# Nanobody variants against a putative pterin-4-alpha-carbinolamine dehydratase

A tyrosine on a helix marks the site addressed here, which also offers small aliphatic side chains and a mix of charges. The target is a putative pterin-4-alpha-carbinolamine dehydratase from Micromonosporaceae, possibly one domain of it, and the binder is a 121-residue nanobody. All structures and binding outcomes here are computed, and none has been measured.

Target sequence: MRALFTSRTKHDYLSDALTLLHGWTRDGEQIRRTLVMDDTQHAALTERVKVVADALRLRPDISRRDTETRIRVGHGDGEPLTEGEVLLAARIEDAYRAVTAD

Starting nanobody: QWQLVESGGGLVQAGGSLRLSCTASGFTIDNYAMGWYRQTAGNEREWVAWILSESLKVYADSVKGRFTISRDNAKNTVYLQMNSLKPEDTAVYYCVANSFGIRGSFSDEYWGQGTPVTVSS

Predicted starting complex, target first:
Amino acid sequence: MRALFTSRTKHDYLSDALTLLHGWTRDGEQIRRTLVMDDTQHAALTERVKVVADALRLRPDISRRDTETRIRVGHGDGEPLTEGEVLLAARIEDAYRAVTAD
Amino acid sequence: QWQLVESGGGLVQAGGSLRLSCTASGFTIDNYAMGWYRQTAGNEREWVAWILSESLKVYADSVKGRFTISRDNAKNTVYLQMNSLKPEDTAVYYCVANSFGIRGSFSDEYWGQGTPVTVSS
């Protein structure tokens, strides 16, 4: 059953997913997102993202400047984005919605 | 130990609808990409849909606008709502879970046994 997950299968949907990640900007082989939020929301978002990122064994860069939370996902030069990075970005958007909901 | 169990398949007339369910046991789906594949007799499995998050779902061109994937993490279940079914949708439908962040790991992929769907004209 495992042979059905080939690299060809991965290629079929990654481009669609990246197009649908509104608000994310591609910067080489990284994607980045800037969110405006207060300190309480930033802390809550960071906690939620860390849980998901740890489960996916990924290390996003999350930083805070004034009212901005800045997030970078991806590898350094020469390594392409994989489905894992796109999955993490999608889960970050879910976390953002949860943290900013009334 | 780890299981994905599909249900909801069956016989339906063209134009009809079915809702497939896939419930996981032995692991939680929270941190997995969940998806559906289908296979017709004598052919390779064909990708149908992935749900990466509540806000990010991707579909094969052949099912866009007719099929909707969703998930309920509290019930550890993923769904495929299939509307406006056509005879060419006849296949065995398989649920799949993949943790794309773990490369080369044998623990990064689970498949169900499949649920057959037949669409008659």

Numbering runs sequentially along each chain and follows no antibody scheme. In the starting model, binder W50, V58 and F100 rest against that tyrosine, target Y13, while CDR2 lies along target L87, A90, R91 and D94. Each trial alters the incumbent, the best design so far, and is compared with it.

1. Is binding enhanced by S53R with K57W? In CDR2, S53 hydrogen-bonds to the backbone of target A90 and sits against A90 and R91, while binder K57 grazes target L20. No, predicted binding is diminished. The variant cannot be placed reliably, so its contacts are unknown. Arginine may be too bulky so near the helix, but the trial does not separate the substitutions.

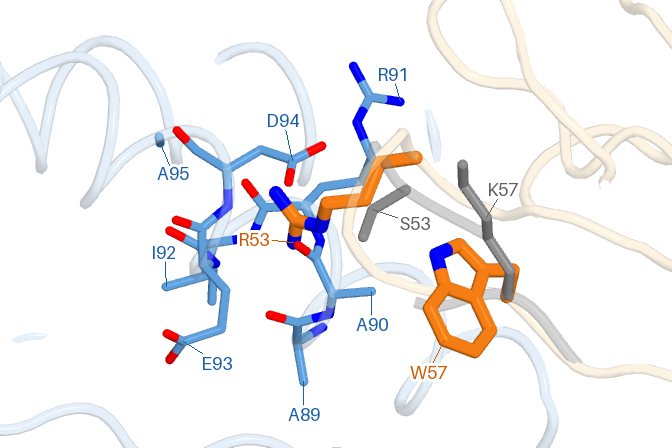
S53R and K57W laid onto the incumbent's pose near target A90, R91 and D94, with old side chains gray, new ones orange and target residues blue. Each close-up shows one of several predicted models, with close polar atoms joined by dashes; only those that persist from model to model count as bonds in the text.

2. What is the net effect of E54S with R103I? E54 in CDR2 touches target D94 and hydrogen-bonds to it through its own backbone, and R103 in CDR3 brushes target H75. The prediction is a net loss in binding. No dependable pose emerges, so contacts cannot explain the loss.

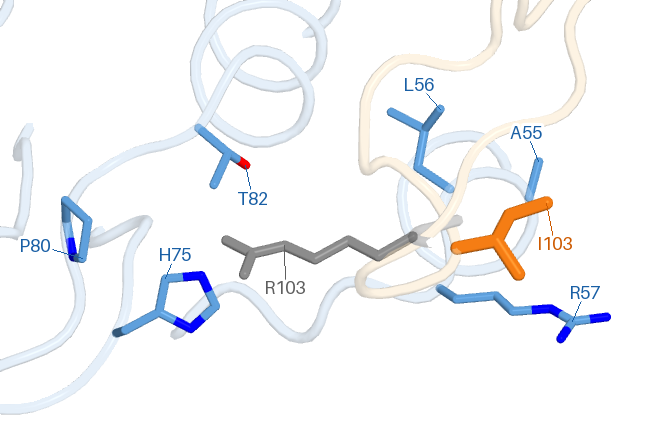
R103I laid onto the incumbent's pose near target H75, P80 and T82.

3. How does the A33L variant bind compared with the incumbent? A33 in CDR1 only just reaches target L87. The variant is predicted to bind far more tightly and becomes the incumbent. L33 lies against target Y13, which binder V58 and F100 release. Binder Y32, L52 and S53 gain contacts with target R91, A90 and D94, respectively. Leucine probably fills a gap in this pose and helps seat the nearby loops.

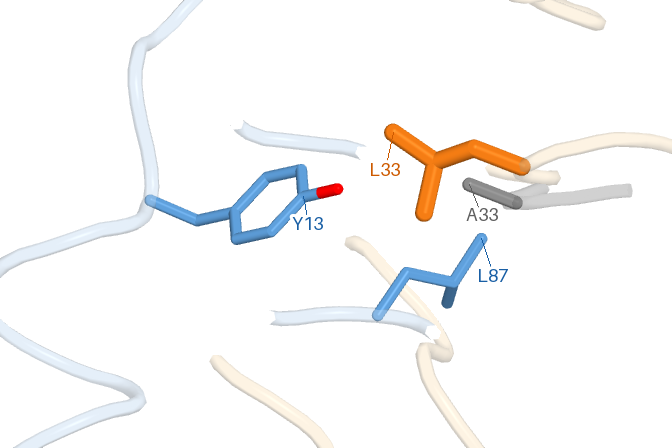
A33L beside target Y13 and L87.

4. Do S105T and S107M in CDR3 enhance binding? S105 skims target T82 and E83, and binder S107 has no lasting contact. No, computed binding is greatly diminished. The model settles on no clear pose, and the sparse contacts of the serines do not account for so large a drop.

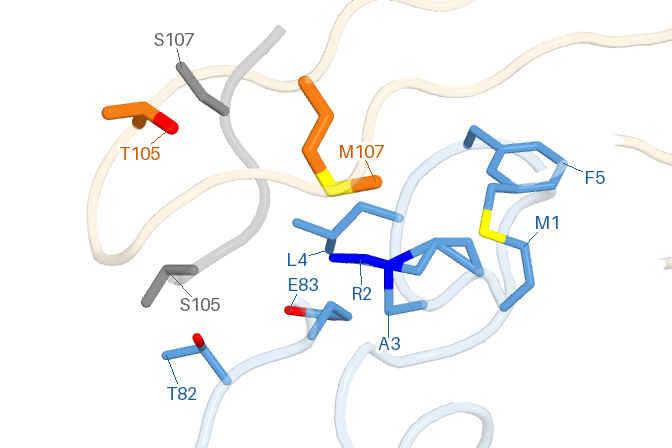
S105T and S107M with target M1 through F5, T82 and E83.

5. What net effect follows from L33A, N98R and I102P together? L33 leans on target Y13, while N98 and I102 in CDR3 make no stable contact. A net gain in binding is predicted, and all three are carried forward. R98 forms a salt bridge with target E83 and a hydrogen bond to the backbone of target H11, and P102 grazes target R57. The restored A33 touches target Y13, binder F100 returns to that ring, and binder W50 bonds to target H11. The arginine's pairing is a plausible cause, though it is not isolated here. Leucine at binder position 33 appears dispensable in this setting.

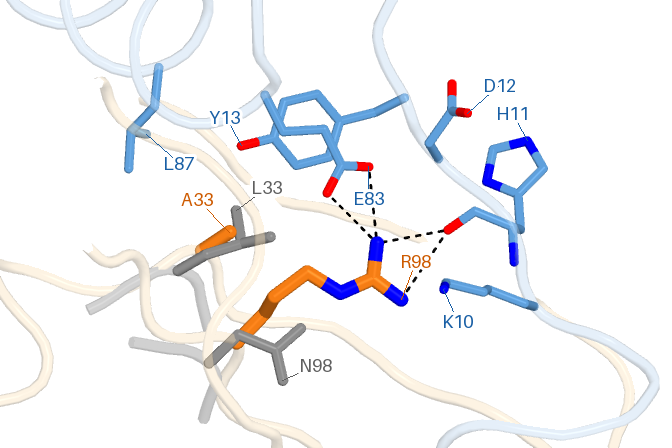
N98R and L33A with target H11, Y13, E83 and L87.

6. How does S53A compare with the incumbent? S53 hydrogen-bonds to the backbone of target A90 and nestles against A90 and R91. The variant binds far more weakly in the model. Alanine keeps the packing but loses the hydrogen bond, and the pose shifts, taking binder A33 off target Y13. Since only a hydroxyl is removed, that group probably holds CDR2 in register on the helix.

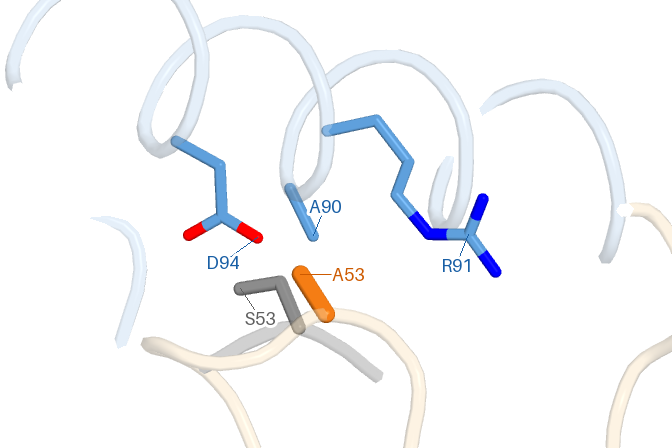
S53A beside target A90, R91 and D94.

7. Is binding enhanced by R98D? R98 pairs with target E83 and bonds to the backbone of target H11. No, predicted binding is sharply diminished. Both links disappear, the nanobody shifts, and D98 forms a salt bridge with target K10 instead. A carboxylate is probably unwelcome near target E83, and the new ion pair does not appear to compensate.

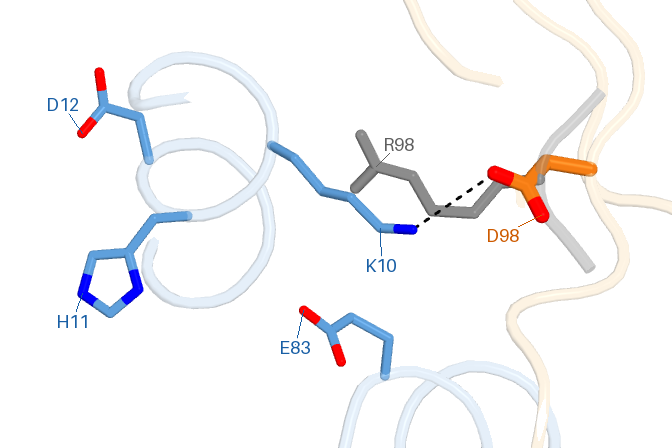
R98D with target K10, H11, D12 and E83.

8. What is the net effect of combining N31D, K57P and E109Q? N31 in CDR1 lightly touches target A55, L56 and R91, K57 in CDR2 grazes target L20, and E109 in CDR3 brushes target F5 and T6. The computed result is a net loss in binding. P57 still grazes target L20, while D31 and Q109 hold no contact. The pose moves, and binder D30 and Y32 lose their backbone bonds to target R91. Proline may strain CDR2, but any of the substitutions could be responsible.

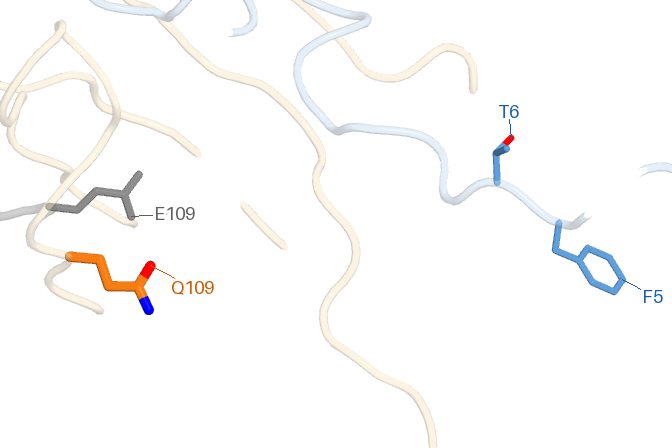
E109Q near target F5 and T6.

9. How does the F100L variant bind relative to the incumbent? F100 in CDR3 is tucked among target Y13, E83, G84 and L87. The variant is expected to bind much more weakly. Leucine touches only target L56 and G84, and binder R98 loses its bond to target H11. Binder F106 moves onto target Y13 and E83 without making up the loss. A broad, flat ring seems to span this patch as a branched side chain cannot.

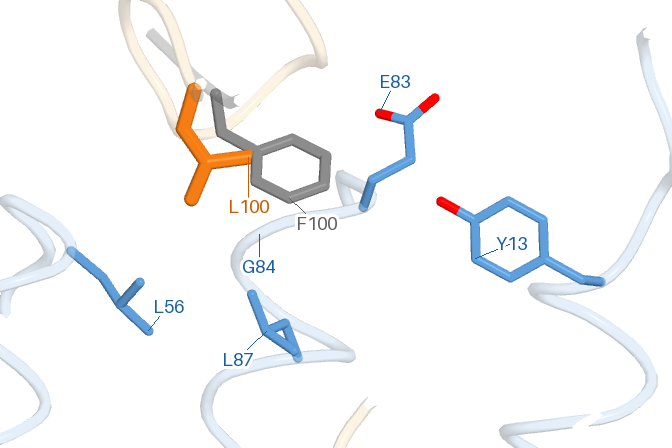
F100L among target Y13, L56, E83, G84 and L87.

10. Does F100K enhance binding? The ring being replaced again contacts target Y13, E83, G84 and L87. No, modelled binding is greatly diminished. The pose shifts, and lysine retains only the packing against target E83, with no salt bridge. Despite the nearby acid, a positive charge is apparently a poor exchange for the aromatic surface.

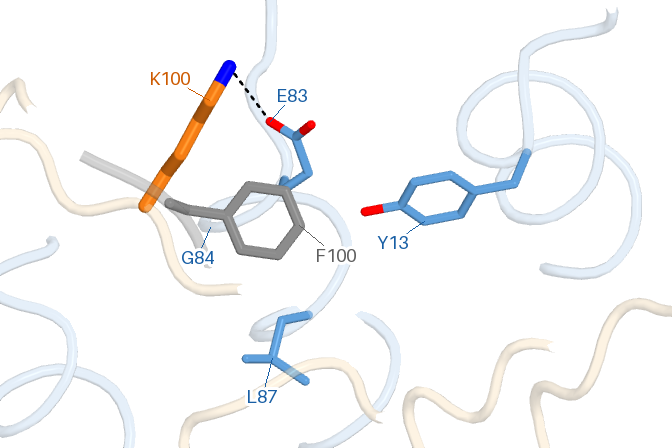
F100K with target Y13, E83, G84 and L87.

11. What do A33M, V58R and F100L do to binding overall? A33 touches target Y13, V58 in CDR2 rests on target D16, and F100 covers target Y13, E83, G84 and L87. A large net loss is predicted, with no trustworthy pose. F100L scores poorly alone and may be explanation enough, which leaves the other substitutions unjudged.

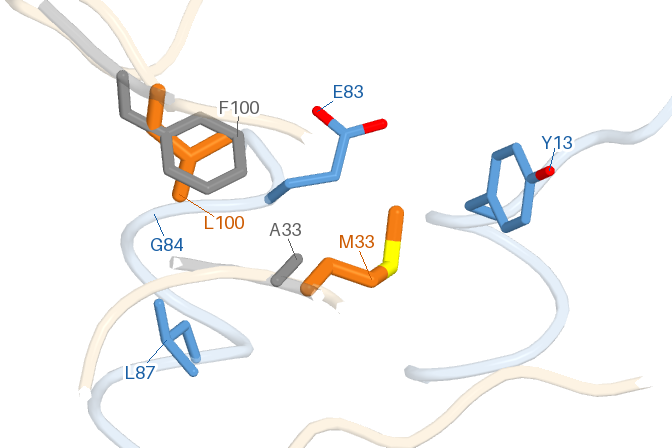
F100L and A33M with target Y13, E83, G84 and L87.

12. How does a variant carrying D30I, S55K and E109S compare with the incumbent? The backbone of D30 in CDR1 bonds to target R91, S55 in CDR2 hydrogen-bonds to target D94 and touches R97, and binder E109 skims target F5 and T6. Predicted binding is far weaker. I30 keeps the backbone bond and S109 makes no stable contact. In a shifted pose, K55 still touches target R97 but lets go of D94. Losing those hydrogen bonds is a likely contributor, although S55K is not tested alone.

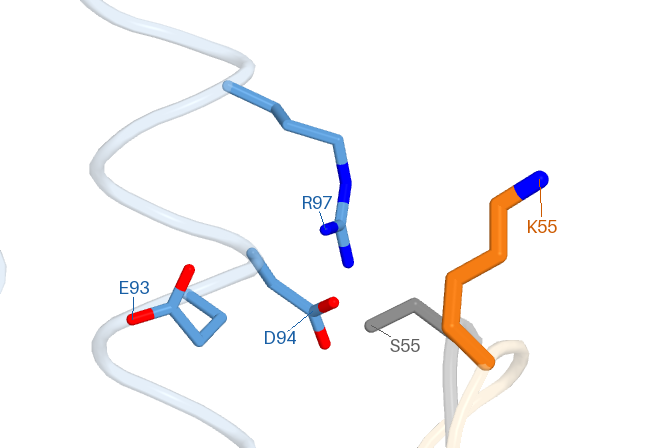
S55K beside target E93, D94 and R97.

13. Is binding enhanced by L52Y with S105R? L52 in CDR2 lies against target Y13 and L87 and bonds through its backbone to target R91, while S105 brushes target T82. No, predicted binding is essentially unaltered, and the incumbent stays. Y52 contacts target A17, E83 and L87, with a hydrogen bond to E83, and R105 forms a salt bridge with target E79. Binder Y32, A33 and W50 lose contacts, so gains and losses may cancel.

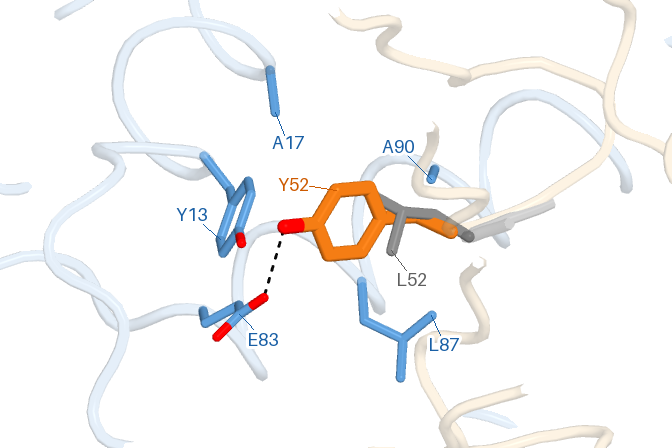
L52Y among target Y13, A17, E83, L87 and A90.

14. What is the net effect of A33E, S53W and F100V? A33 meets target Y13, S53 fits against target A90 and R91, and F100 spans target Y13, E83, G84 and L87. The model gives a large net loss in binding and no reliable placement. A charge beside the tyrosine, crowding at the helix and removal of the phenyl ring could each contribute.

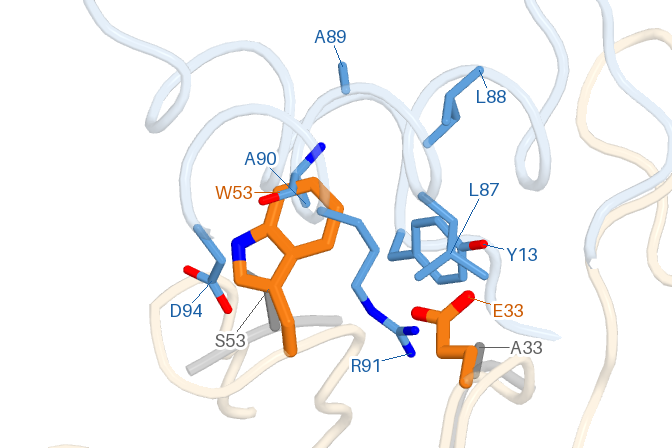
S53W and A33E laid onto the incumbent's pose near target Y13, L87, A90, R91 and D94.

15. How does the nanobody bind with R98G and P102R? R98 links target E83 and the H11 backbone, whereas binder P102 scarcely reaches target R57. It is predicted to bind far more weakly than the incumbent. Neither new residue holds a contact. Together with R98D, this suggests that the arginine at binder position 98 matters, and that one placed at 102 cannot stand in for it.

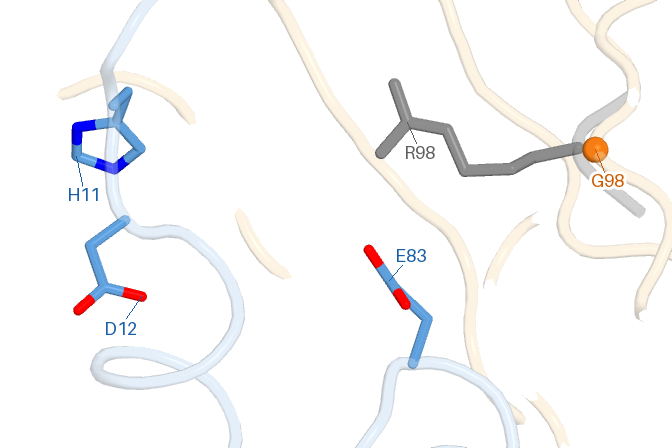
R98G with target H11, D12 and E83.

16. Do Y32A and L56V enhance binding? Y32 in CDR1 bonds to target R91 through its backbone, and L56 in CDR2 sits among target A17, L20, L21 and A90. Yes, predicted binding is enhanced, and both substitutions enter the incumbent. A32 keeps the backbone bond, and V56 gives up only target L21. Binder N31 gains a hydrogen bond to the target A55 backbone, framework E44 pairs with target K10, and binder L52 reaches target A90. Smaller side chains may let the nanobody settle more closely, though neither substitution can be credited separately.

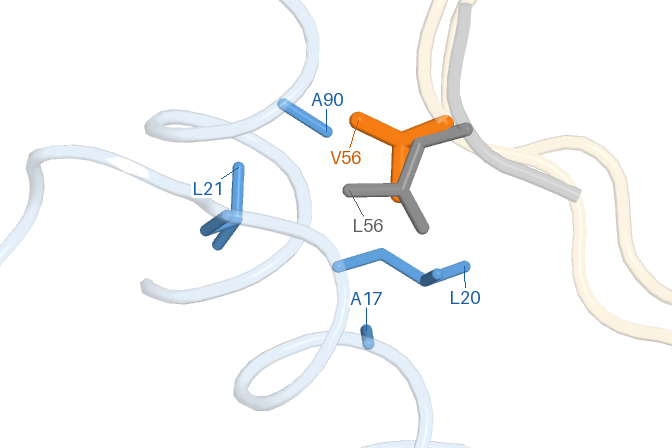
L56V among target A17, L20, L21 and A90.

17. What is the net effect of E109A? In this incumbent, E109 lies against target R8 and T9 and hydrogen-bonds to the backbone and side chain of T9. A net loss in binding is predicted. Alanine makes no lasting contact, the pose shifts, and framework Y37 also loses its bond to target T9. The glutamate probably helps secure this target loop, a role it does not show in the earlier trials at this position.

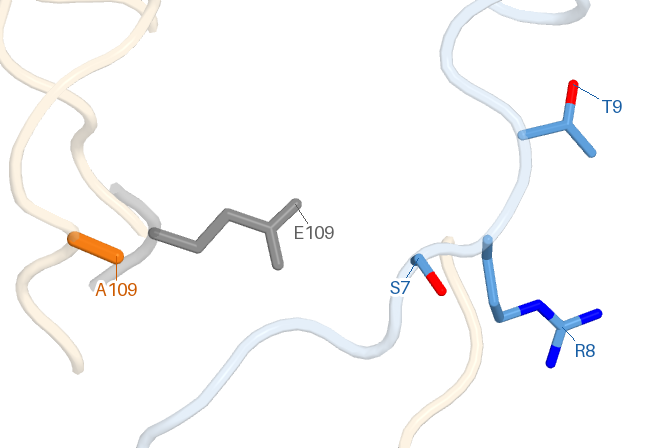
E109A beside target S7, R8 and T9.

The best design overall comes from trial 16. It differs from the start by Y32A, L56V, N98R and I102P, and it is predicted to bind far more tightly, through a confidently modelled interface.

Final nanobody: QWQLVESGGGLVQAGGSLRLSCTASGFTIDNAAMGWYRQTAGNEREWVAWILSESVKVYADSVKGRFTISRDNAKNTVYLQMNSLKPEDTAVYYCVARSFGPRGSFSDEYWGQGTPVTVSS

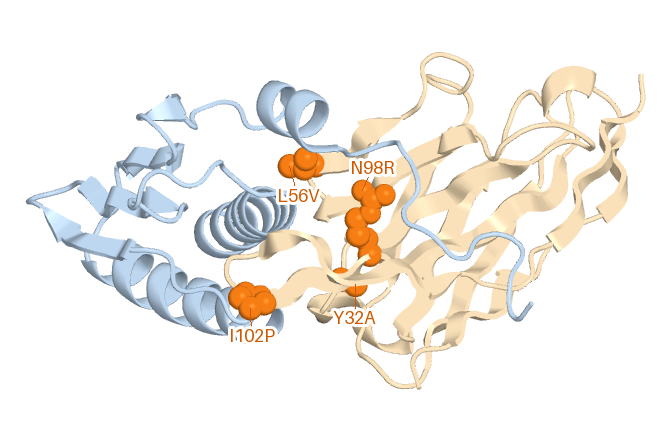
The whole final complex, with the target pale blue, the binder pale orange and the side chains that differ from the start as orange spheres.

Against this target, the predictions favor phenylalanine at binder position 100, spanning target Y13, E83, G84 and L87, and arginine at binder position 98, joining target E83 to the H11 backbone. They also favor serine at binder position 53, whose hydroxyl reaches the target A90 backbone. Single substitutions support each of these, and show a smaller benefit from binder E109 once it engages target T9.

Evidence from combined substitutions is less direct. It favors binder S55 for hydrogen bonding to target D94, alanine at binder position 32, where the backbone makes the contact, and valine at binder position 56 against target A17, L20 and A90. Binder position 33 depends on context: leucine helps greatly in the starting design, while alanine reaches target Y13 in the final one.

The predictions argue against leucine or lysine at binder position 100, an acid at 98 and loss of the hydroxyl at 53. Less certainly, they disfavor glycine at 98, bulk at 53 and lysine at 55. They give no advantage to a new salt bridge that comes at the cost of these established contacts.